Biochemist: The target is a DUF1876 domain-containing protein from Actinomycetes: MIHTKRWTVDVLLTEDDGHTRAEAALRPGPRSDSERELRGVGHARRHPADAEIPKIGDEVAASRALSELAHLLLDVAAGHIEAVTHQTAHLRMPQHHQGVRP

The starting binder is an antibody Fv: VH: QVQLQQSGPGLVKPSQTLSLTCAISGDSITKDFEPWNWIRQSPSRGLEWLGRILYYEGWKNDYALSVKSRITINPDTSKNQFSLQLNSVTPEDTAVYYCARSTVYLLGAFDIWGQGTLVTVSS VL: DIQMTQSPSSLSASVGDRVTITCRASQTISYRLAWYQQKPGKAPKLLIYAASILQSGVPSRFSGSGSGTDFTLTISSLQPEDFATYYCQQTSLHSTFGQGTKVEIK

The predicted pose of the binder on its target:
Amino acid sequence: MIHTKRWTVDVLLTEDDGHTRAEAALRPGPRSDSERELRGVGHARRHPADAEIPKIGDEVAASRALSELAHLLLDVAAGHIEAVTHQTAHLRMPQHHQGVRP
Amino acid sequence: QVQLQQSGPGLVKPSQTLSLTCAISGDSITKDFEPWNWIRQSPSRGLEWLGRILYYEGWKNDYALSVKSRITINPDTSKNQFSLQLNSVTPEDTAVYYCARSTVYLLGAFDIWGQGTLVTVSS
Amino acid sequence: DIQMTQSPSSLSASVGDRVTITCRASQTISYRLAWYQQKPGKAPKLLIYAASILQSGVPSRFSGSGSGTDFTLTISSLQPEDFATYYCQQTSLHSTFGQGTKVEIK
């Protein structure tokens, strides 16, 4: 029997004076009134001399926010393992997230 | 609204057992992945985590190595409380003792603390 | 055990100053770092968990950064109520604390 769960990540982008901040928010636990969010934050700064390329700051900041959130999820998973086993657990992101070559 | 209320004597003679209780309101002692902790603070050692209990398929405990031979933390599920016992105390065990809640979703941070109990170990 | 080293041990500052406190772990702890504020006679109060996430009810002038071994707490504009002692904590199994940083009125 297949069990399905759906998670949603909300990414909020704010821009001020050539600086984009992204905040990625996820609630990975069971839905309840007191549940907490995991939040990753990413920043991108546009060089003043760069051509106006829309959304590059958005995409870079969002990518950085999502990467931080992914690391936090692994830390939560390691925390669950450690709570049960009483032994240190280290879960790492794959080291080759840029492994695709042109 | 989660609150932790501590109780127990503030003066203990050397070689005796230090005993404290932490009462939980607004949360359950058996909530998954919410360890219940004891921490102490002294001028010489600063903040020092002593141990915790966790309910996950039964009660599990983990203690700091420095006190492991002398410490016991017990739940009382019917009273929604947990206790600290530290055997064979010396003046070096004089400290303010805190109970605190942690959770995996805060990556093990202590978000709720008891009010603190100064325990003096002296003749 | 993982050693946590705070710097400085104390500092003097004026209202409105930007204050920076650092914390270094003896080995990588990923994002497993919390910051606490403590005033005399009170329990520590959680400010930041997971290195950078602000606890509910904490003013936005507090911020945290870092991962791995080097972490920073910043107060962007110091207020009178911020004079206190600040502690970092590695929040892995067998948690340990930094020795504290006392922030005093100049």

How does it sit?

Structural biologist: All structures and binding outcomes here are computed, and none is measured. Binder residues carry HC or LC, for heavy or light chain, numbered sequentially along each. Unprefixed residues are the target's.

The Fv lies along the target helix spanning E68 to V84. LC Y31 covers E68, H71 and L72, LC S30 hydrogen-bonds to D75, and LC R32 forms a salt bridge with E82. HC V104, HC Y105 and HC L107, in CDR-H3, gather around V76. HC F33, HC L54 and HC Y56 cover the helix's end.

Biochemist: Does HC Y56G/L107R with LC S30K/L93R improve predicted affinity?

Structural biologist: No, predicted affinity is poorer, and the starting design remains the parent, our best so far. No reliable pose emerges. Removing a ring from V84 and charging two hydrophobic contacts may hurt, but the changes can't be separated.

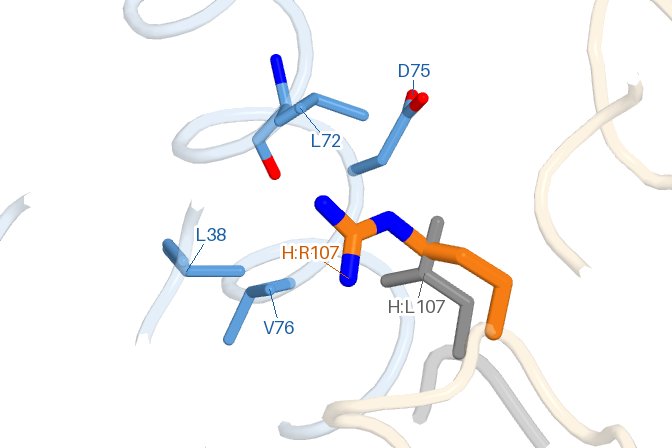
HC L107R near target L72, D75 and V76, with the old side chain gray, the new orange and target residues blue. Dashes in these pictures mark polar contacts in a single prediction; a bond that most other predictions lack is treated as absent in the text.

Biochemist: True or false: HC F33T/L54G/L106G with LC A50V is expected to outperform the parent.

Structural biologist: False, it is expected to underperform, and its placement is uncertain. HC F33 and HC L54 both cover A83 in the parent, so shrinking them together plausibly strips a hydrophobic patch.

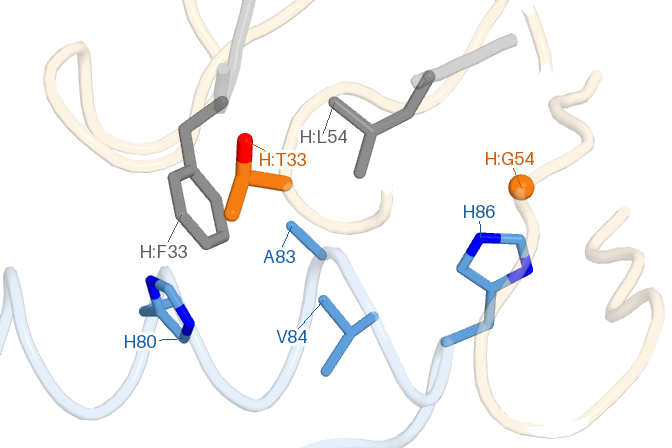
HC F33T/L54G near target H80, A83 and V84.

Biochemist: Tell me what HC K60R does to predicted affinity.

Structural biologist: Raises it, making this the parent. Lysine simply rests against V84, whereas arginine also hydrogen-bonds to its backbone, probably helped by its longer reach. LC R32 and LC L93 gain backbone bonds to A89 and E82, respectively.

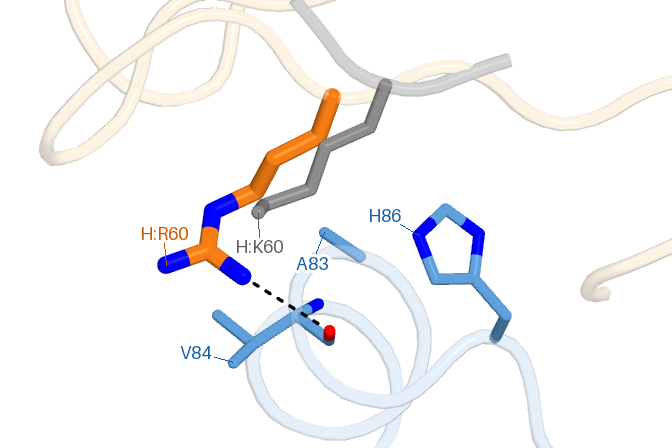
HC K60R near target V84 and H86.

Biochemist: Is modelled binding diminished by LC S30M?

Structural biologist: No, it is essentially undiminished, so the parent stays. Methionine gives up serine's hydrogen bond to D75 and leans on H90. LC Y31 loses contacts, while a new salt bridge from HC D32 to R36 may compensate.

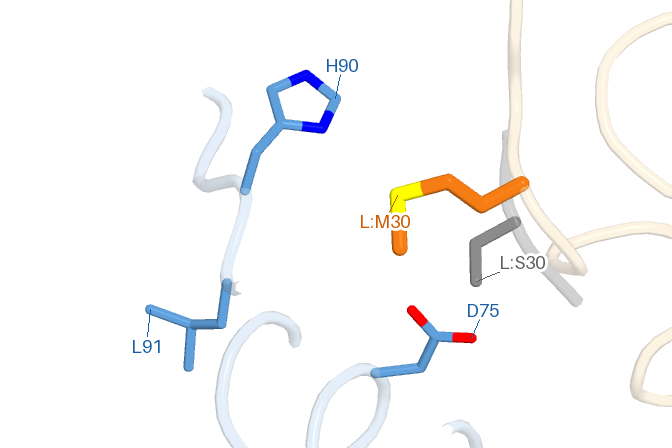
LC S30M near target D75 and H90.

Biochemist: Does HC V104I give better predicted affinity?

Structural biologist: Yes, better, and it is carried forward. Both residues meet V76, G79 and H80, but isoleucine's extra carbon may better fill the space over the glycine. HC D62 gains a hydrogen bond to H86, while HC R60 trades its V84 bond for contact with H86.

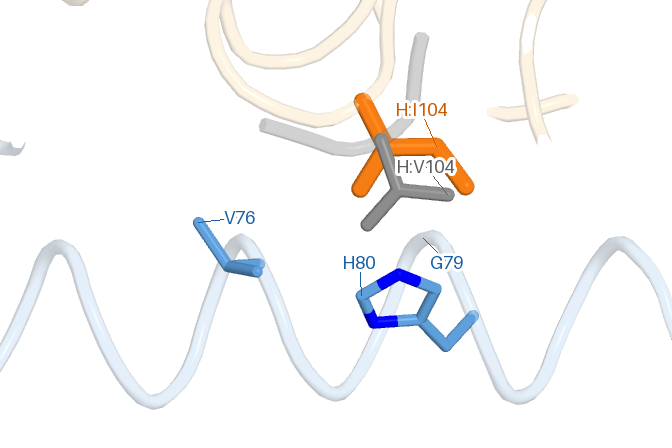
HC V104I near target V76, G79 and H80.

Biochemist: True or false: HC F33L/L107I with LC I53Y/L93N should beat the parent in predicted binding.

Structural biologist: False, it falls far behind. Position HC 33 loses A83, HC 107 slides from V76 to L72, and LC 93 loses Q87. New backbone bonds from LC Y53 to V41 and LC N93 to H86 apparently can't make up for the losses.

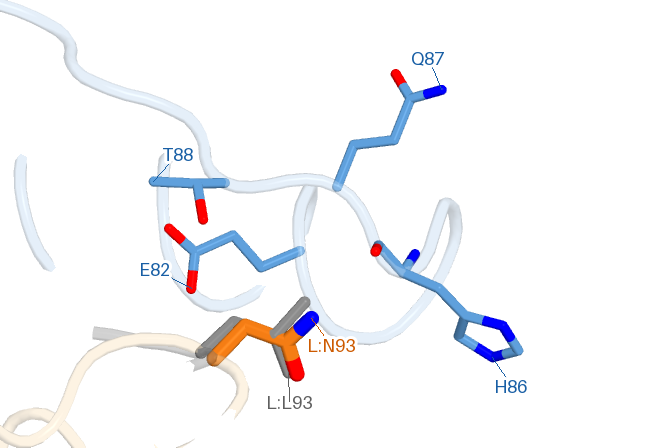
LC L93N near target E82, H86 and Q87.

Biochemist: What does LC H94Y do to computed affinity?

Structural biologist: Leaves it about unchanged, so it isn't kept. Histidine only grazes T88, while tyrosine hydrogen-bonds to the H86 backbone. That bond may merely replace one to water.

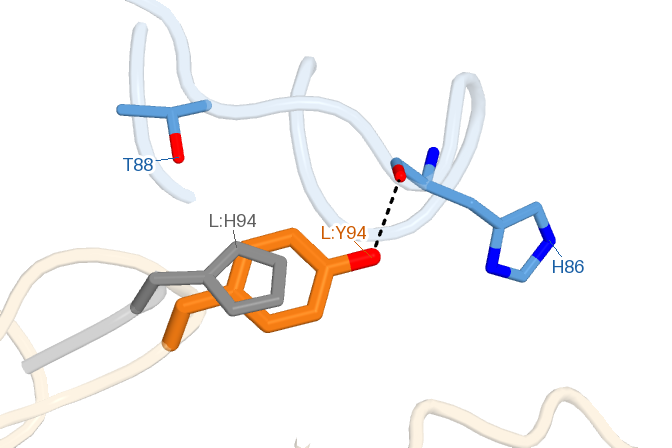
LC H94Y near target H86 and T88.

Biochemist: Is predicted binding diminished by HC F33T alone?

Structural biologist: Yes, greatly. Phenylalanine lies against H80 and A83, whereas threonine hardly reaches R36 and H80. The pose shifts, breaking the HC K31 salt bridge to E35 and the HC D62 bond to H86. That rearrangement may be the real cost.

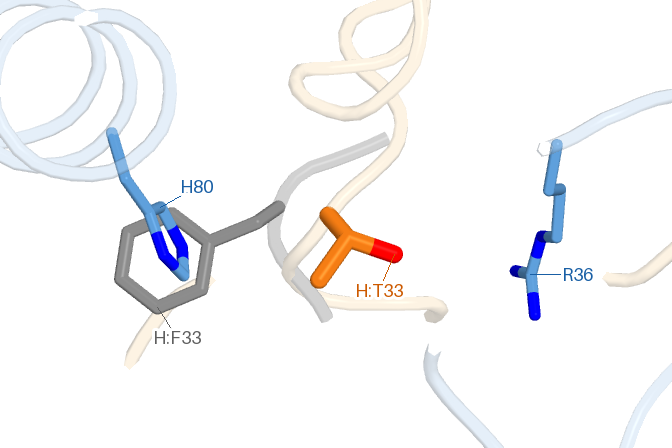
HC F33T near target R36 and H80, with the old binder laid onto the new pose.

Biochemist: Does HC L106R give better expected affinity?

Structural biologist: No, about equal, and the parent stands. Leucine makes no stable contact, and arginine only brushes E35 despite their opposite charges.

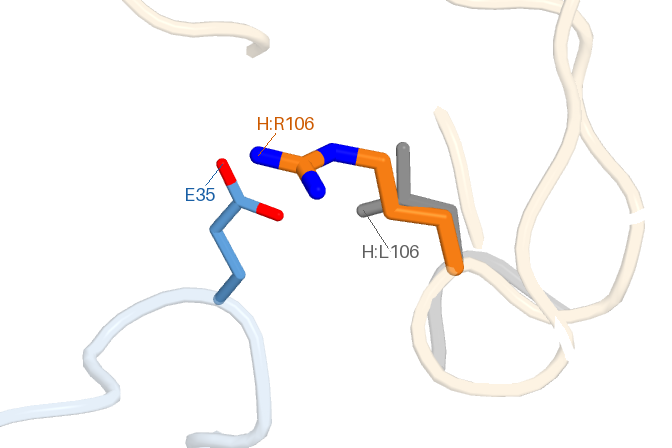
HC L106R near target E35.

Biochemist: True or false: HC R60Y/Y105D/L107Y with LC A50F is predicted to outperform the parent.

Structural biologist: False, it does far worse, with no trustworthy pose. Aspartate removes a ring from R36 and V76, and the new aromatics may crowd the helix, though no single change can be blamed.

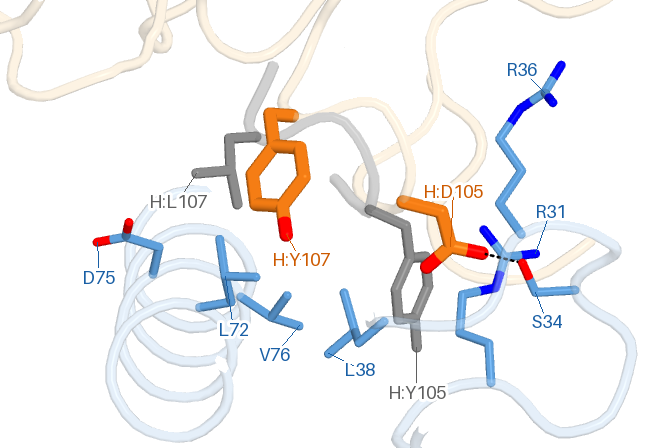
HC Y105D/L107Y near target R36, L72, D75 and V76.

Biochemist: Tell me what LC S92G does to modelled affinity.

Structural biologist: Leaves it much the same, so serine stays. It only skims E82 and T88, and glycine still skims E82, so there seems little to lose.

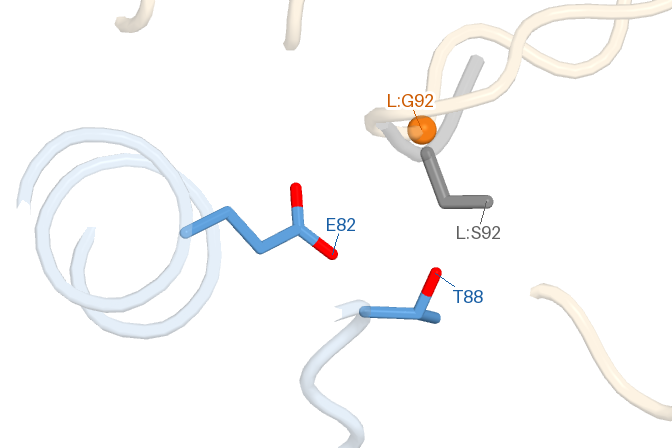
LC S92G near target E82 and T88.

Biochemist: Is predicted binding diminished by HC T103K/L106R/F110L with LC I53S?

Structural biologist: No, it is enhanced, and this becomes the parent. Two previously idle positions engage: HC K103 forms a salt bridge with E35, and HC R106 hydrogen-bonds to the backbone of S34, E35 and E37. HC L110 stays off the target, and LC S53 lets go of R39. Positive charge seems to suit this acidic patch, but HC L106R alone tied, so credit belongs to the set.

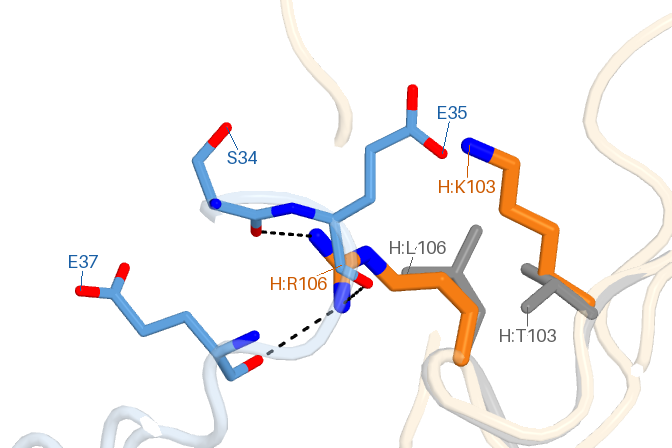
HC T103K/L106R near target S34, E35 and E37.

Biochemist: Does HC I104Y improve computed affinity?

Structural biologist: No, it is poorer. Tyrosine touches G79 and H80 as isoleucine does, but neighbouring HC Y105 loses H80 and picks up P28 and L38. The ring may be too bulky here.

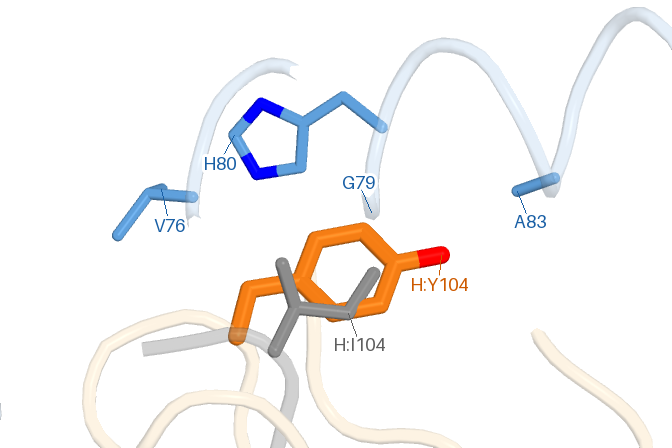
HC I104Y near target G79 and H80.

Biochemist: True or false: HC F33Y should outperform the parent in predicted binding.

Structural biologist: False, the two roughly tie. The ring keeps H80 and adds R36, which also pairs with HC D32, without evident benefit. Phenylalanine stays.

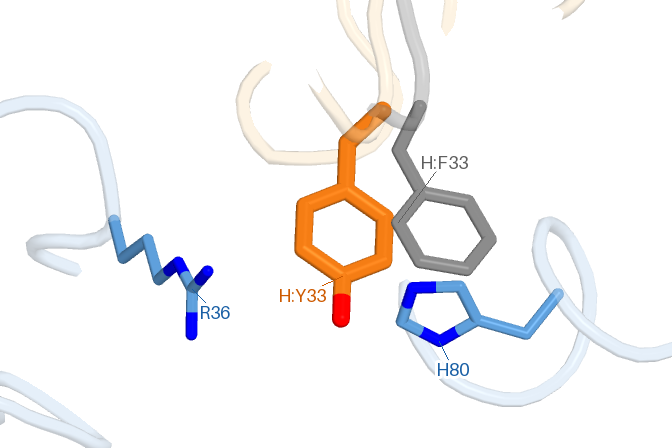
HC F33Y near target R36 and H80.

Biochemist: What does HC F33V do to expected affinity?

Structural biologist: Leaves it about level, so it isn't adopted. Valine scarcely reaches H80, but HC Y56 takes up that contact and HC Y105 hydrogen-bonds to R36. A ring is therefore dispensable in this parent. Similarly sized threonine fared badly in an earlier one, and either polarity or the different background could explain that.

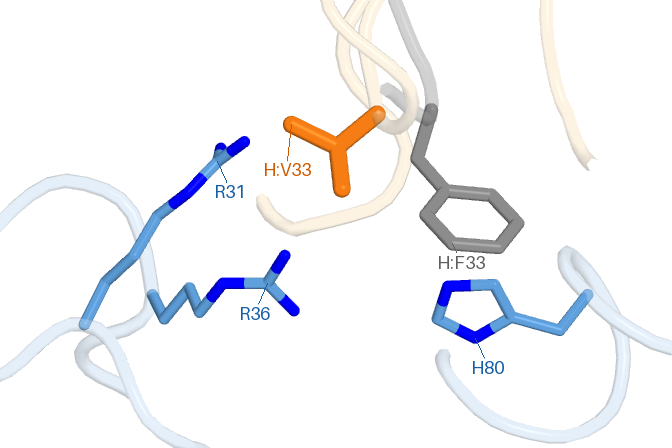
HC F33V near target R36 and H80.

Biochemist: Is modelled binding diminished by LC R32P?

Structural biologist: Yes, diminished. Arginine lies against D75, pairs with E82 and bonds to the A89 backbone. Proline has neither charge nor a hydrogen-bond donor, and only grazes D75. Hydrophobic contacts regained by HC F33 and HC I104 apparently don't compensate.

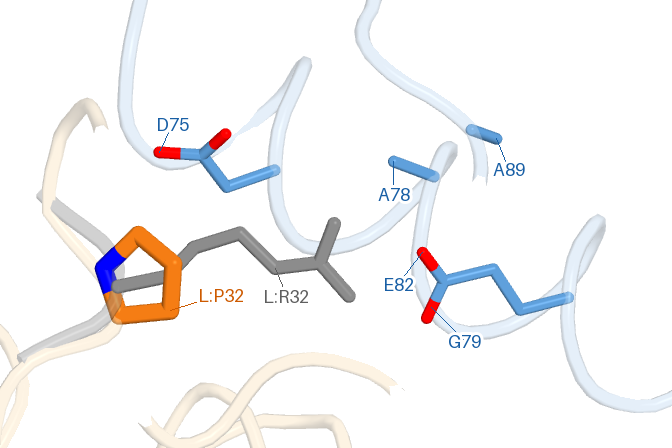
LC R32P near target D75, E82 and A89.

Biochemist: Does LC S30Y give better predicted affinity?

Structural biologist: No, poorer. Tyrosine swaps the D75 hydrogen bond for contact with H90. Methionine made the same swap in an earlier parent and tied, so the lost bond alone doesn't explain this. The rigid ring may fit less easily.

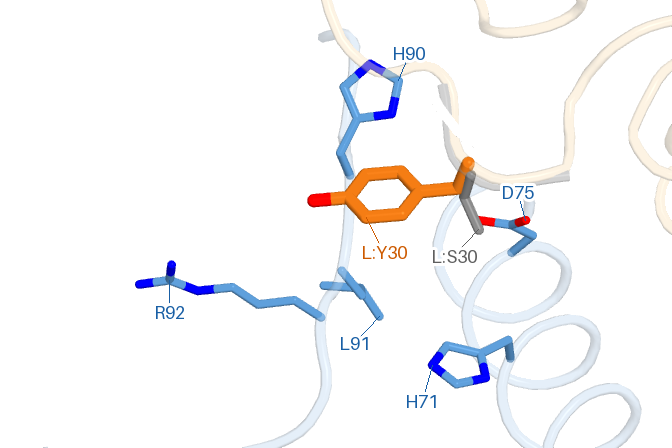
LC S30Y near target D75 and H90.

Biochemist: Which design comes out best?

Structural biologist: The one carrying HC K60R/T103K/V104I/L106R/F110L and LC I53S, predicted to bind far better than the start, with a confidently modelled interface: VH: QVQLQQSGPGLVKPSQTLSLTCAISGDSITKDFEPWNWIRQSPSRGLEWLGRILYYEGWRNDYALSVKSRITINPDTSKNQFSLQLNSVTPEDTAVYYCARSKIYRLGALDIWGQGTLVTVSS VL: DIQMTQSPSSLSASVGDRVTITCRASQTISYRLAWYQQKPGKAPKLLIYAASSLQSGVPSRFSGSGSGTDFTLTISSLQPEDFATYYCQQTSLHSTFGQGTKVEIK

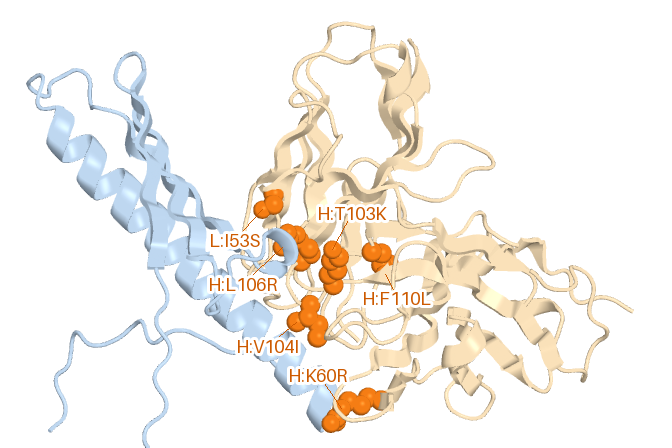
The final complex, with the target pale blue, the binder pale orange and side chains differing from the start as orange spheres.

Biochemist: What does this target want from a binder?

Structural biologist: The predictions favor hydrophobic cover along the helix, with positive and hydrogen-bonding groups around it. Isoleucine suits HC 104, over G79 and H80. HC Y105 and HC L107 flank V76, and LC Y31 covers L72, though none of these three was changed alone.

Around that core, they favor arginine at LC 32 for E82, arginine at HC 60 near V84 and H86, and serine at LC 30 for D75, although methionine is tolerated. HC K103 and HC R106 suit the E35 patch as part of their set. HC 33 accepts phenylalanine, tyrosine or valine in the final background.

They argue against tyrosine at HC 104 or LC 30, proline at LC 32, threonine at HC 33 and replacing several hydrophobic contacts at once. An extra contact at the rim, as from LC Y94, need not improve predicted binding.